User: My target is a bacterial YCII-related domain-containing protein, and my binder is a nanobody.

Target sequence: MEYMLMYWETAEDEACRNDPARAGPYWAAWTAYIGALQASGCMTSGNGLQPPATATTVRIRGGQRQVQDGPFADTREHLGGYVILDVESLDQALEWAARAPCAATGGTEVRPVEPPPPGITPR

Starting nanobody: EVQLVESGGGLVQPGRSLTLSCAASGSTGSDLADGWYRQAPGKQRELVAAIVLGYTEYADSVKGRFTISRDNAKNSIYLQMNSLRPEDTALYYCARTRIGRLNIWYWGQGTQVTVSS

Structure prediction before any mutation:
């Protein structure tokens, strides 16, 4: 079964990425977590995302293209990255979600991936 | 393109030392995240030591006994293992990625360390 894990980080978490005093511990914790995922063989894809300030939102309203700097929603936590896991159960996905560094300060959102339509080869 | 080759494993008595080496090729830069992992029979692969931006991380079971280091000129990663114990017996893997990358990880094929009397 495939689940998307979305890693939501606080502004304080995100600030660690480039702060010389905090970047080492921050990236070491994420490297250890993703290394465990890689070693388990259940991670099928994933990426870290650049900060929400680099995002762009596009809408069409009344036939007009509206382009706005920033992420779609203005939230306390921002999406910092994601993975797709192929695991045996929701419980296994939740165990991985709880182990993520962001789970302690922000959160890890777990959502089942939509299965392919009938007659299409999975993945 | 990126390849990691481990060496230095072997059979040793408890209390002795070994140095593992990992020769890397095909990747360079200041944003590398390197580590040593191990897998004992019937267990999951676990972190032993990592080095990222000069910061080192160790599993609790090896703190004070193991030291990870990196030689950028030789593109090599080392694990000094002192005071070896039977529970350190495992297949040891070198791993490399870049900071922020989730889906591009490189693993070596492993080197066996066996600690027994």
């Amino acid at each position: 079964m495939e689940y998307m894990l979305m890693y939501w980080e606080t502004a304080e978490d995100e600030a660690c990425r480039n702060d010389p005093a905090r970047a080492g511990p921050y990236w070491a914790a994420w490297t250890a977590y993703i290394g465990a995922l890689q070693a388990s063989g259940c991670m099928t894809s994933g990426n870290g995302l650049q900060p929400p300030a680099t995002a762009t939102t596009v809408r069409i309203r009344g036939g007009q293209r509206q382009v706005q700097d920033g992420p779609f929603a203005d939230t306390r936590e921002h999406l910092g990255g994601y993975v797709i896991l192929d695991v045996e159960s929701l419980d296994q996905a939740l165990e991985w979600a709880a182990r993520a560094p962001c789970a302690a300060t922000g959160g890890t959102e777990v959502r089942p991936v939509e299965p392919p339509p009938p007659g299409i080869t999975p993945r | 393109e990126v390849q990691l080759v481990e060496s230095g494993g072997g059979l040793v008595q408890p209390g002795r030392s070994l140095t593992l080496s990992c020769a890397a090729s095909g990747s360079t830069g200041s944003d590398l995240a390197d580590g040593w992992y191990r897998q004992a029979p019937g267990k999951q692969r676990e972190l032993v030591a990592a080095i990222v931006l000069g910061y080192t991380e160790y599993a609790d079971s090896v703190k004070g006994r193991f030291t990870i280091s990196r030689d950028n000129a030789k593109n090599s990663i080392y694990l000094q293992m002192n005071s070896l114990r039977p529970e350190d017996t495992a297949l040891y893997y070198c791993a490399r990625t870049r900071i922020g990358r989730l889906n591009i990880w490189y693993w070596g094929q492993g080197t066996q360390v066996t600690v027994s009397s």

What site does the nanobody cover?

Reply: Mainly a helical stretch of the target from A23 to A39, where small alanines and glycines lie among larger residues such as W27, I34 and Q38, along with G46 and N47 on a nearby strand. The binder's CDR2 covers the early part of that stretch, framework residues meet the later part, and CDR3 spans helix and strand. Numbering is sequential along each chain, with no antibody scheme. All structures and outcomes here are computed rather than measured, each effect coming from a comparison of predicted interfaces.

User: Tell me whether the replacement N103->D in the nanobody affects how it binds the target.

Reply: It doesn't appear to in the prediction. N103, in CDR3, rests against target G46, while the similarly sized but negatively charged aspartate only grazes target Q38, G46 and N47. The charge brings no evident benefit, and the starting design remains the running best.

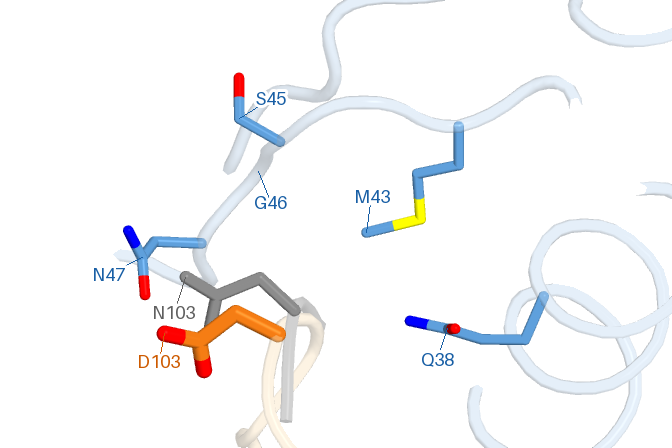
N103->D near target Q38, G46 and N47, with the old side chain gray, the new one orange and target residues blue. Only one of the repeated predictions is pictured each time, with dashes for its possible hydrogen bonds; a bond that most other predictions lack is treated as absent in the text.

User: In which direction does W105->S push binding?

Reply: Downward, by prediction. This CDR3 tryptophan lies across target T31, I34, G35 and Q38, whereas serine makes no lasting contact. Binder I104 now meets target Q38 and takes over from binder L102 in forming a backbone hydrogen bond to it, and binder W107 leaves target A39. The broad ring probably covers the helix in a way serine cannot, so W105 stays.

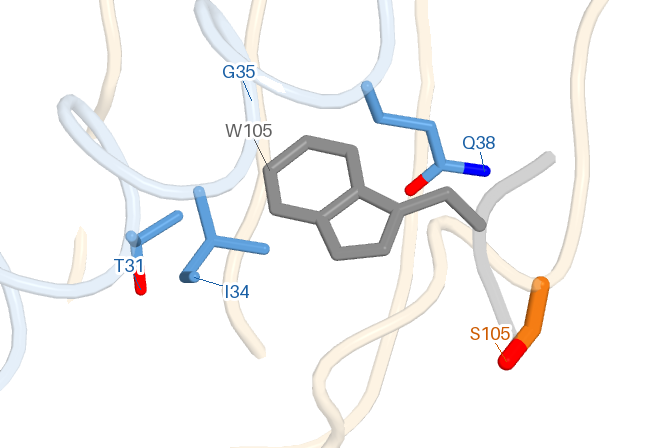
W105->S beside target T31, I34, G35 and Q38.

User: What's the binding outcome of I99->L?

Reply: No meaningful shift is predicted. Either side chain at this CDR3 position leans on target W27. Binder L53 also reaches W27 in this design, and binder G100 gains a hydrogen bond with target G48, backbone to backbone, but these additions bring no clear advantage. I99 is kept.

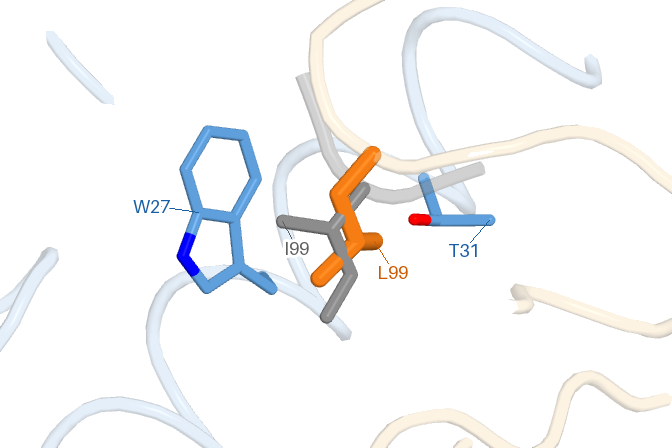
I99->L beside target W27 and T31.

User: What is the net effect on binding when the running best takes I99->M?

Reply: No net effect is expected. Methionine keeps the contact with target W27, and binder Q44 picks up one with target S40. Isoleucine, leucine and methionine seem to offer that ring equally suitable nonpolar surfaces. The running best is unchanged.

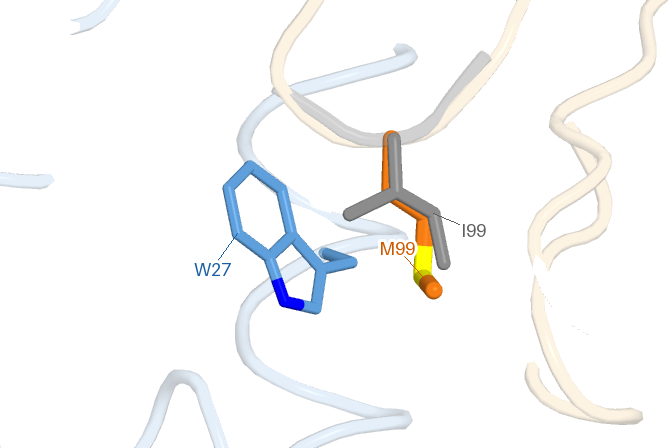
I99->M beside target W27.

User: Is E57->M tolerated without loss of affinity?

Reply: Yes, and predicted affinity even improves. The CDR2 glutamate has no stable partner on the target, while methionine settles against target A28 and A29. A flexible, nonpolar chain plausibly suits those alanine methyl groups better than a carboxylate does. Although binder W107 loses touch with target A39, this design becomes the running best, and M57 is carried forward.

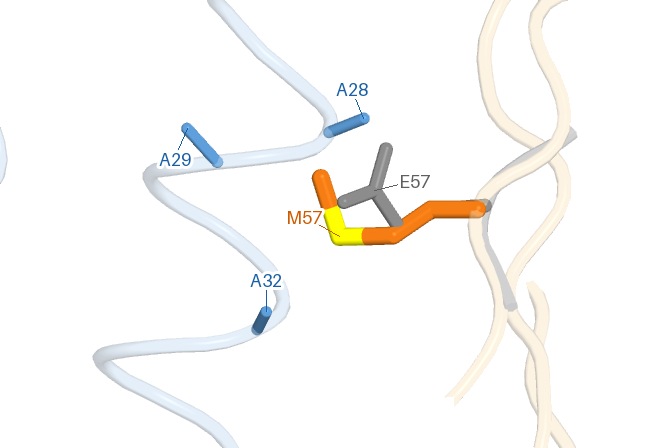
E57->M beside target A28, A29 and A32.

User: Tell me whether L53->A affects binding.

Reply: It seems to: predicted binding weakens. L53, in CDR2, covers target A23 and G24, and alanine holds no consistent contact. With such small residues on the target side, the binder probably has to supply the reach. L53 stays.

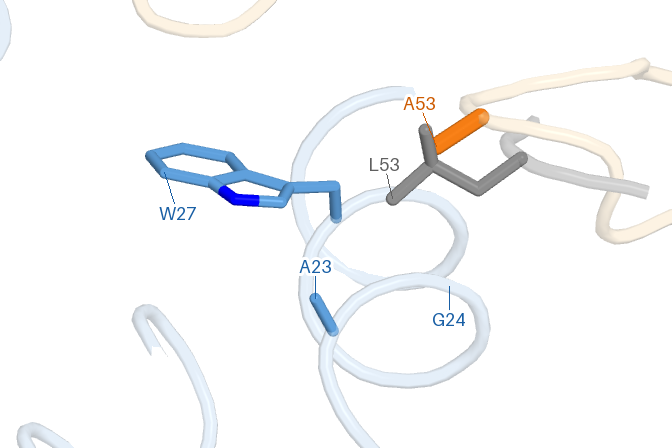
L53->A near target A23, G24 and W27.

User: Which way does L53->N move binding?

Reply: Sharply downward in the prediction. Asparagine is close to leucine in size, yet it too loses target A23 and G24. Size alone therefore seems insufficient: a polar amide may prefer water to this largely nonpolar patch. The replacement is dropped.

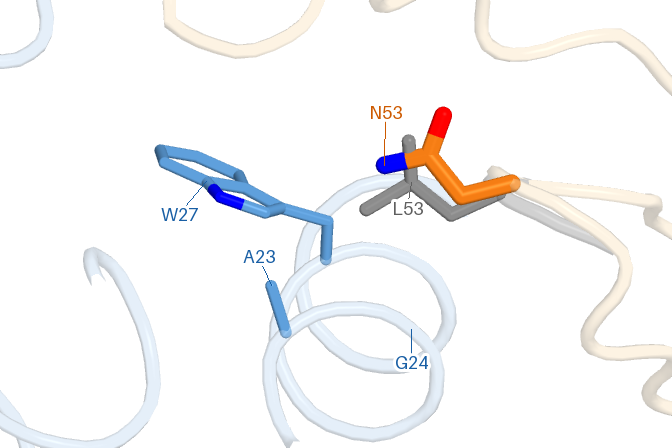
L53->N near target A23, G24 and W27.

User: What's the outcome for binding of L102->D?

Reply: A predicted reduction. L102, in CDR3, sits between target I34 on the helix and G46 and N47 on the strand, with its backbone hydrogen-bonded to target Q38. Aspartate merely brushes G46 and N47, giving up both I34 and the hydrogen bond. A short, charged group likely fits poorly against I34, and leucine is retained.

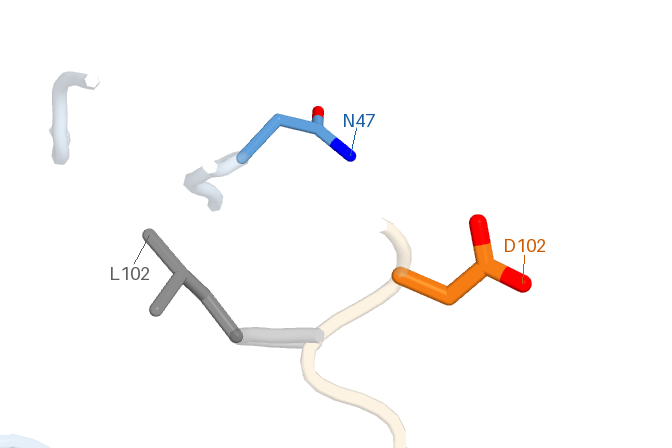
L102->D near target N47, with the old binder laid onto the new pose.

User: What is the net effect of altering the running best with L102->I?

Reply: Essentially none on computed binding. Isoleucine preserves the contacts with target I34, G46 and N47 and the backbone hydrogen bond to Q38, and adds target M43. Taken with the aspartate result, this suggests that nonpolar bulk matters more here than the position of the branch. The running best keeps L102.

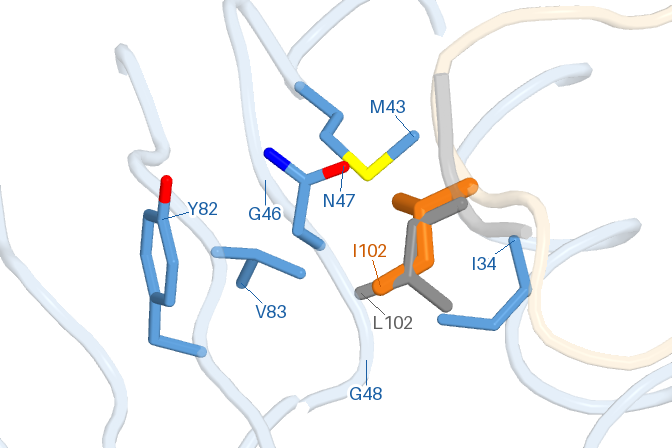
L102->I among target I34, M43, G46 and N47.

User: Is L53->E tolerated without loss of affinity?

Reply: No, predicted affinity falls steeply. Where leucine covers target A23 and G24, glutamate only skims A23, and binder W107 regaining target A39 does not compensate. Both glutamate and asparagine cost more than alanine, which suggests that polarity here carries a penalty beyond the lost packing. L53 remains.

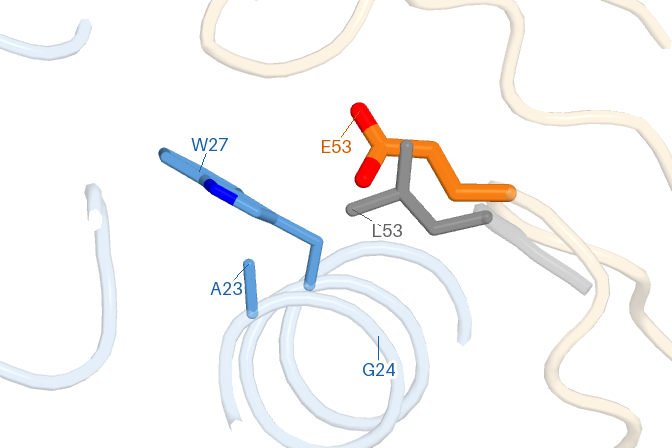
L53->E near target A23, G24 and W27.

User: Does G100->V affect how the nanobody binds?

Reply: It doesn't appear to, as modelled. In the running best, this CDR3 glycine forms a hydrogen bond between its backbone and that of target G48. Valine exchanges that bond for contact with target W27, and the loss and gain may roughly cancel. The replacement is not adopted.

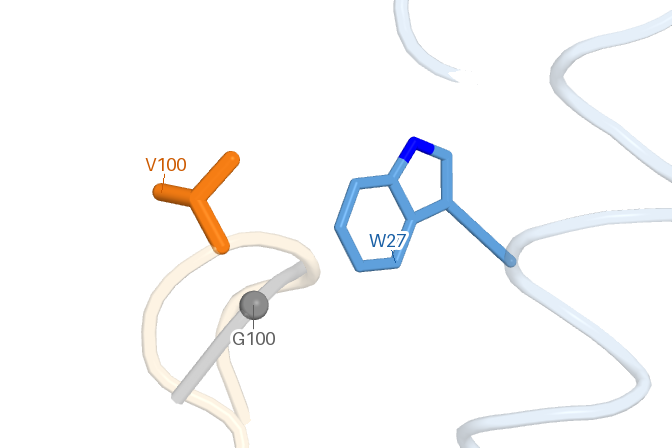
G100->V beside target W27.

User: In which direction does Y55->L push binding?

Reply: Strongly downward, by prediction. Y55, in CDR2, spreads over target G24, P25 and A28 in the running best, while leucine holds only P25. Elsewhere, binder A33 loses target T31 and binder N103 gains target G46. A flat aromatic ring can lie closely against glycine and proline, which a branched chain probably cannot match. Y55 is kept.

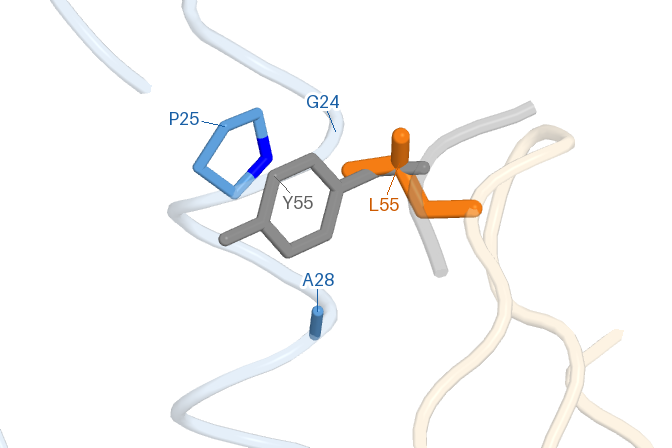
Y55->L beside target G24, P25 and A28.

User: What's the binding outcome of Y55->K?

Reply: A large predicted reduction. The ring lying on target G24, P25 and A28 gives way to a flexible, positively charged chain, and the nanobody can no longer be placed reliably on the target. There are thus no trustworthy new contacts to explain the result, and the design is set aside.

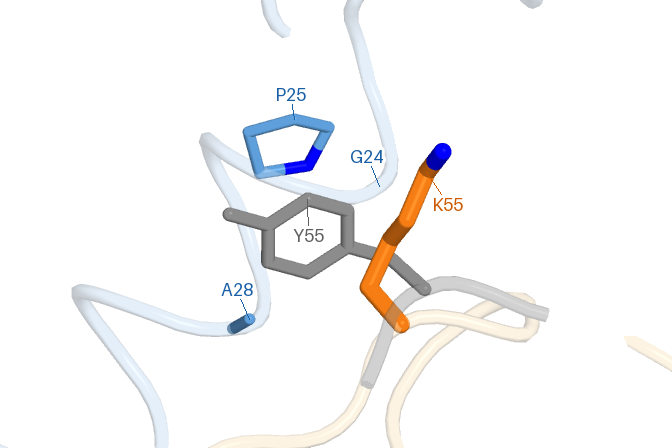
Y55->K with target G24, P25 and A28.

User: What is the net effect on binding of the V52->F variant?

Reply: A heavy net loss is predicted. V52, in CDR2, nestles against target W27, A28 and T31. With phenylalanine, the binding arrangement is too uncertain to read contacts from. The ring may be too large for a space that valine fits, though that is only an inference. V52 stays.

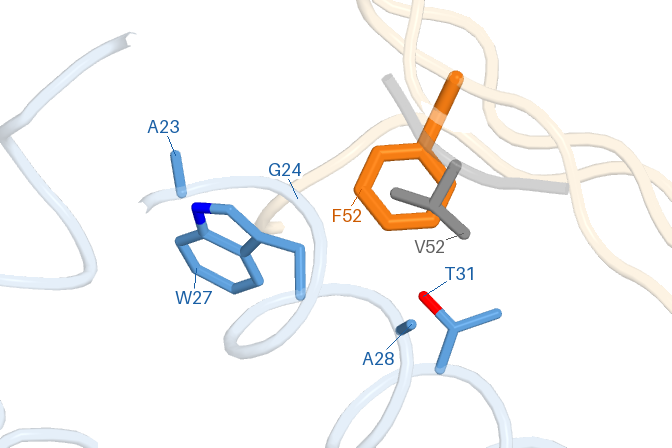
V52->F with target W27, A28 and T31.

User: Can the binder take Y55->I without losing affinity?

Reply: No, modelled affinity drops greatly. Isoleucine touches target G24 but lacks tyrosine's contacts with P25 and A28. As with leucine, being hydrophobic does not seem to be enough, and tyrosine is retained.

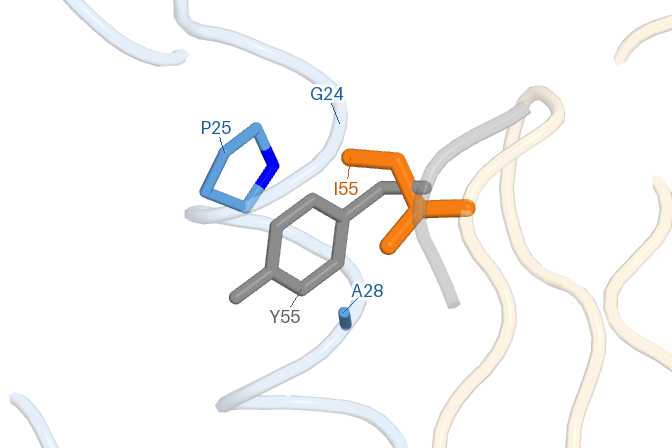
Y55->I beside target G24, P25 and A28.

User: Tell me whether Y55->Q affects binding.

Reply: It seems to: predicted binding is much weaker. Glutamine reaches target G24 and P25 but misses A28. Its small, polar amide is probably a poor substitute for the wide face of a ring. The running best stands.

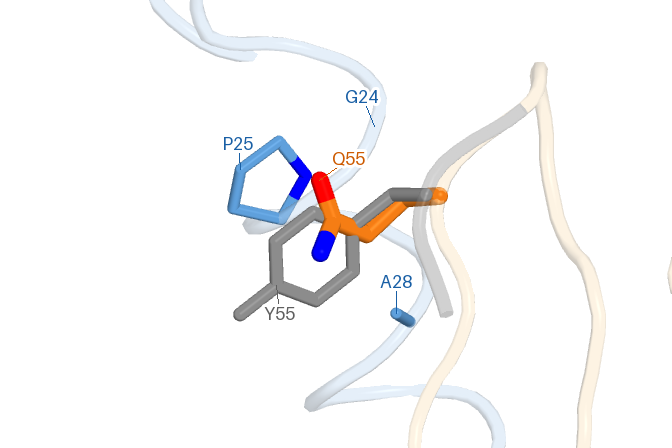
Y55->Q beside target G24, P25 and A28.

User: Which way does Y55->M send binding?

Reply: Far downward in the prediction. Methionine also keeps target G24 and P25 without A28, while binder L53 gains target W27 and binder A33 loses target T31. Even a long, adaptable nonpolar chain apparently cannot reproduce tyrosine's fit, so it is not carried forward.

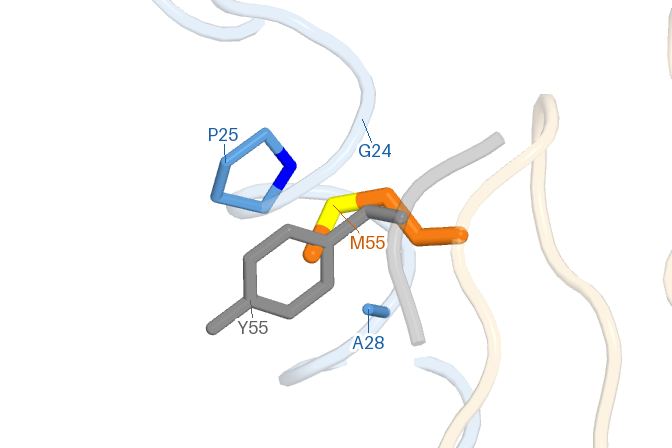
Y55->M beside target G24, P25 and A28.

User: What happens to binding with Y55->V?

Reply: A large reduction is expected. Valine meets target G24 and P25, again without A28. None of the replacements here shows that contact, so tyrosine's reach and flat shape may both matter. No other aromatic residue is among them, leaving the roles of ring and hydroxyl unseparated. Y55 stays.

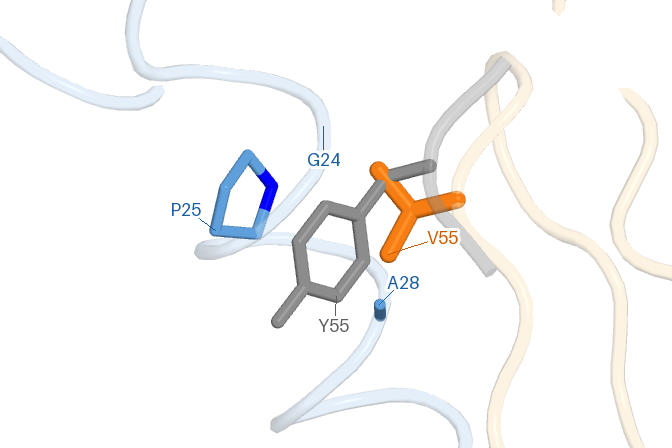
Y55->V beside target G24, P25 and A28.

User: What is the net effect on binding when the running best takes G100->R?

Reply: A net gain in predicted binding. Glycine's backbone hydrogen bond with target G48 goes, but arginine lies against target W27 and hydrogen-bonds to target N18 and the backbone of target R17. Valine also reaches W27, with no benefit, so the gain probably comes from the polar bonds at the tip of arginine's long side chain. This design becomes the running best.

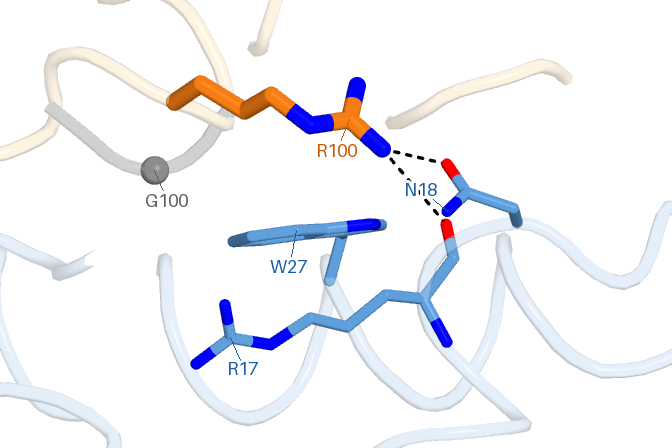
G100->R beside target R17, N18 and W27.

User: Which design comes out best overall?

Reply: The one carrying E57->M + G100->R. It is predicted to bind far better than the starting nanobody, and its interface is modelled with confidence.

Final sequence: EVQLVESGGGLVQPGRSLTLSCAASGSTGSDLADGWYRQAPGKQRELVAAIVLGYTMYADSVKGRFTISRDNAKNSIYLQMNSLRPEDTALYYCARTRIRRLNIWYWGQGTQVTVSS

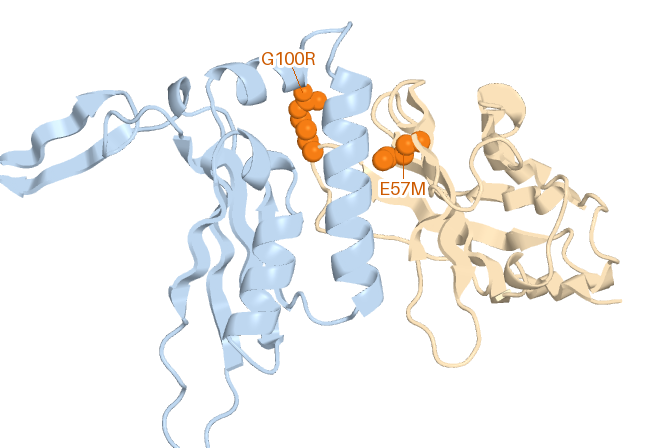
The whole final complex, with the target pale blue, the binder pale orange and the side chains of E57->M + G100->R as orange spheres.

User: What does this target want from a binder?

Reply: The predictions favor close, largely nonpolar coverage of the helix, with hydrogen bonds at its margins. In the binder's CDR2, that means compact V52 against target W27, A28 and T31, nonpolar L53 over target A23 and G24, and the Y55 ring across target G24, P25 and A28. Binder M57 extends the coverage, lying on target A28 and A32 in the final design.

In CDR3, they favor the broad W105 ring over target T31, I34, G35 and Q38, and long R100 reaching target R17 and N18. There is more freedom at binder position 99, where isoleucine, leucine or methionine serves against target W27, and at 103, which accepts asparagine or aspartate. Binder position 102 takes leucine or isoleucine, with leucine finally resting on target W27, W30, T31 and I34. Binder A33, Y37, R45 and L47 also touch the helix, but their preferences are untested.

The changes to avoid in the binder, according to the predictions, are a bulky ring at 52, a shortened or polar side chain at 53, a nonaromatic residue at 55, a negative charge at 102 and a small residue in place of W105.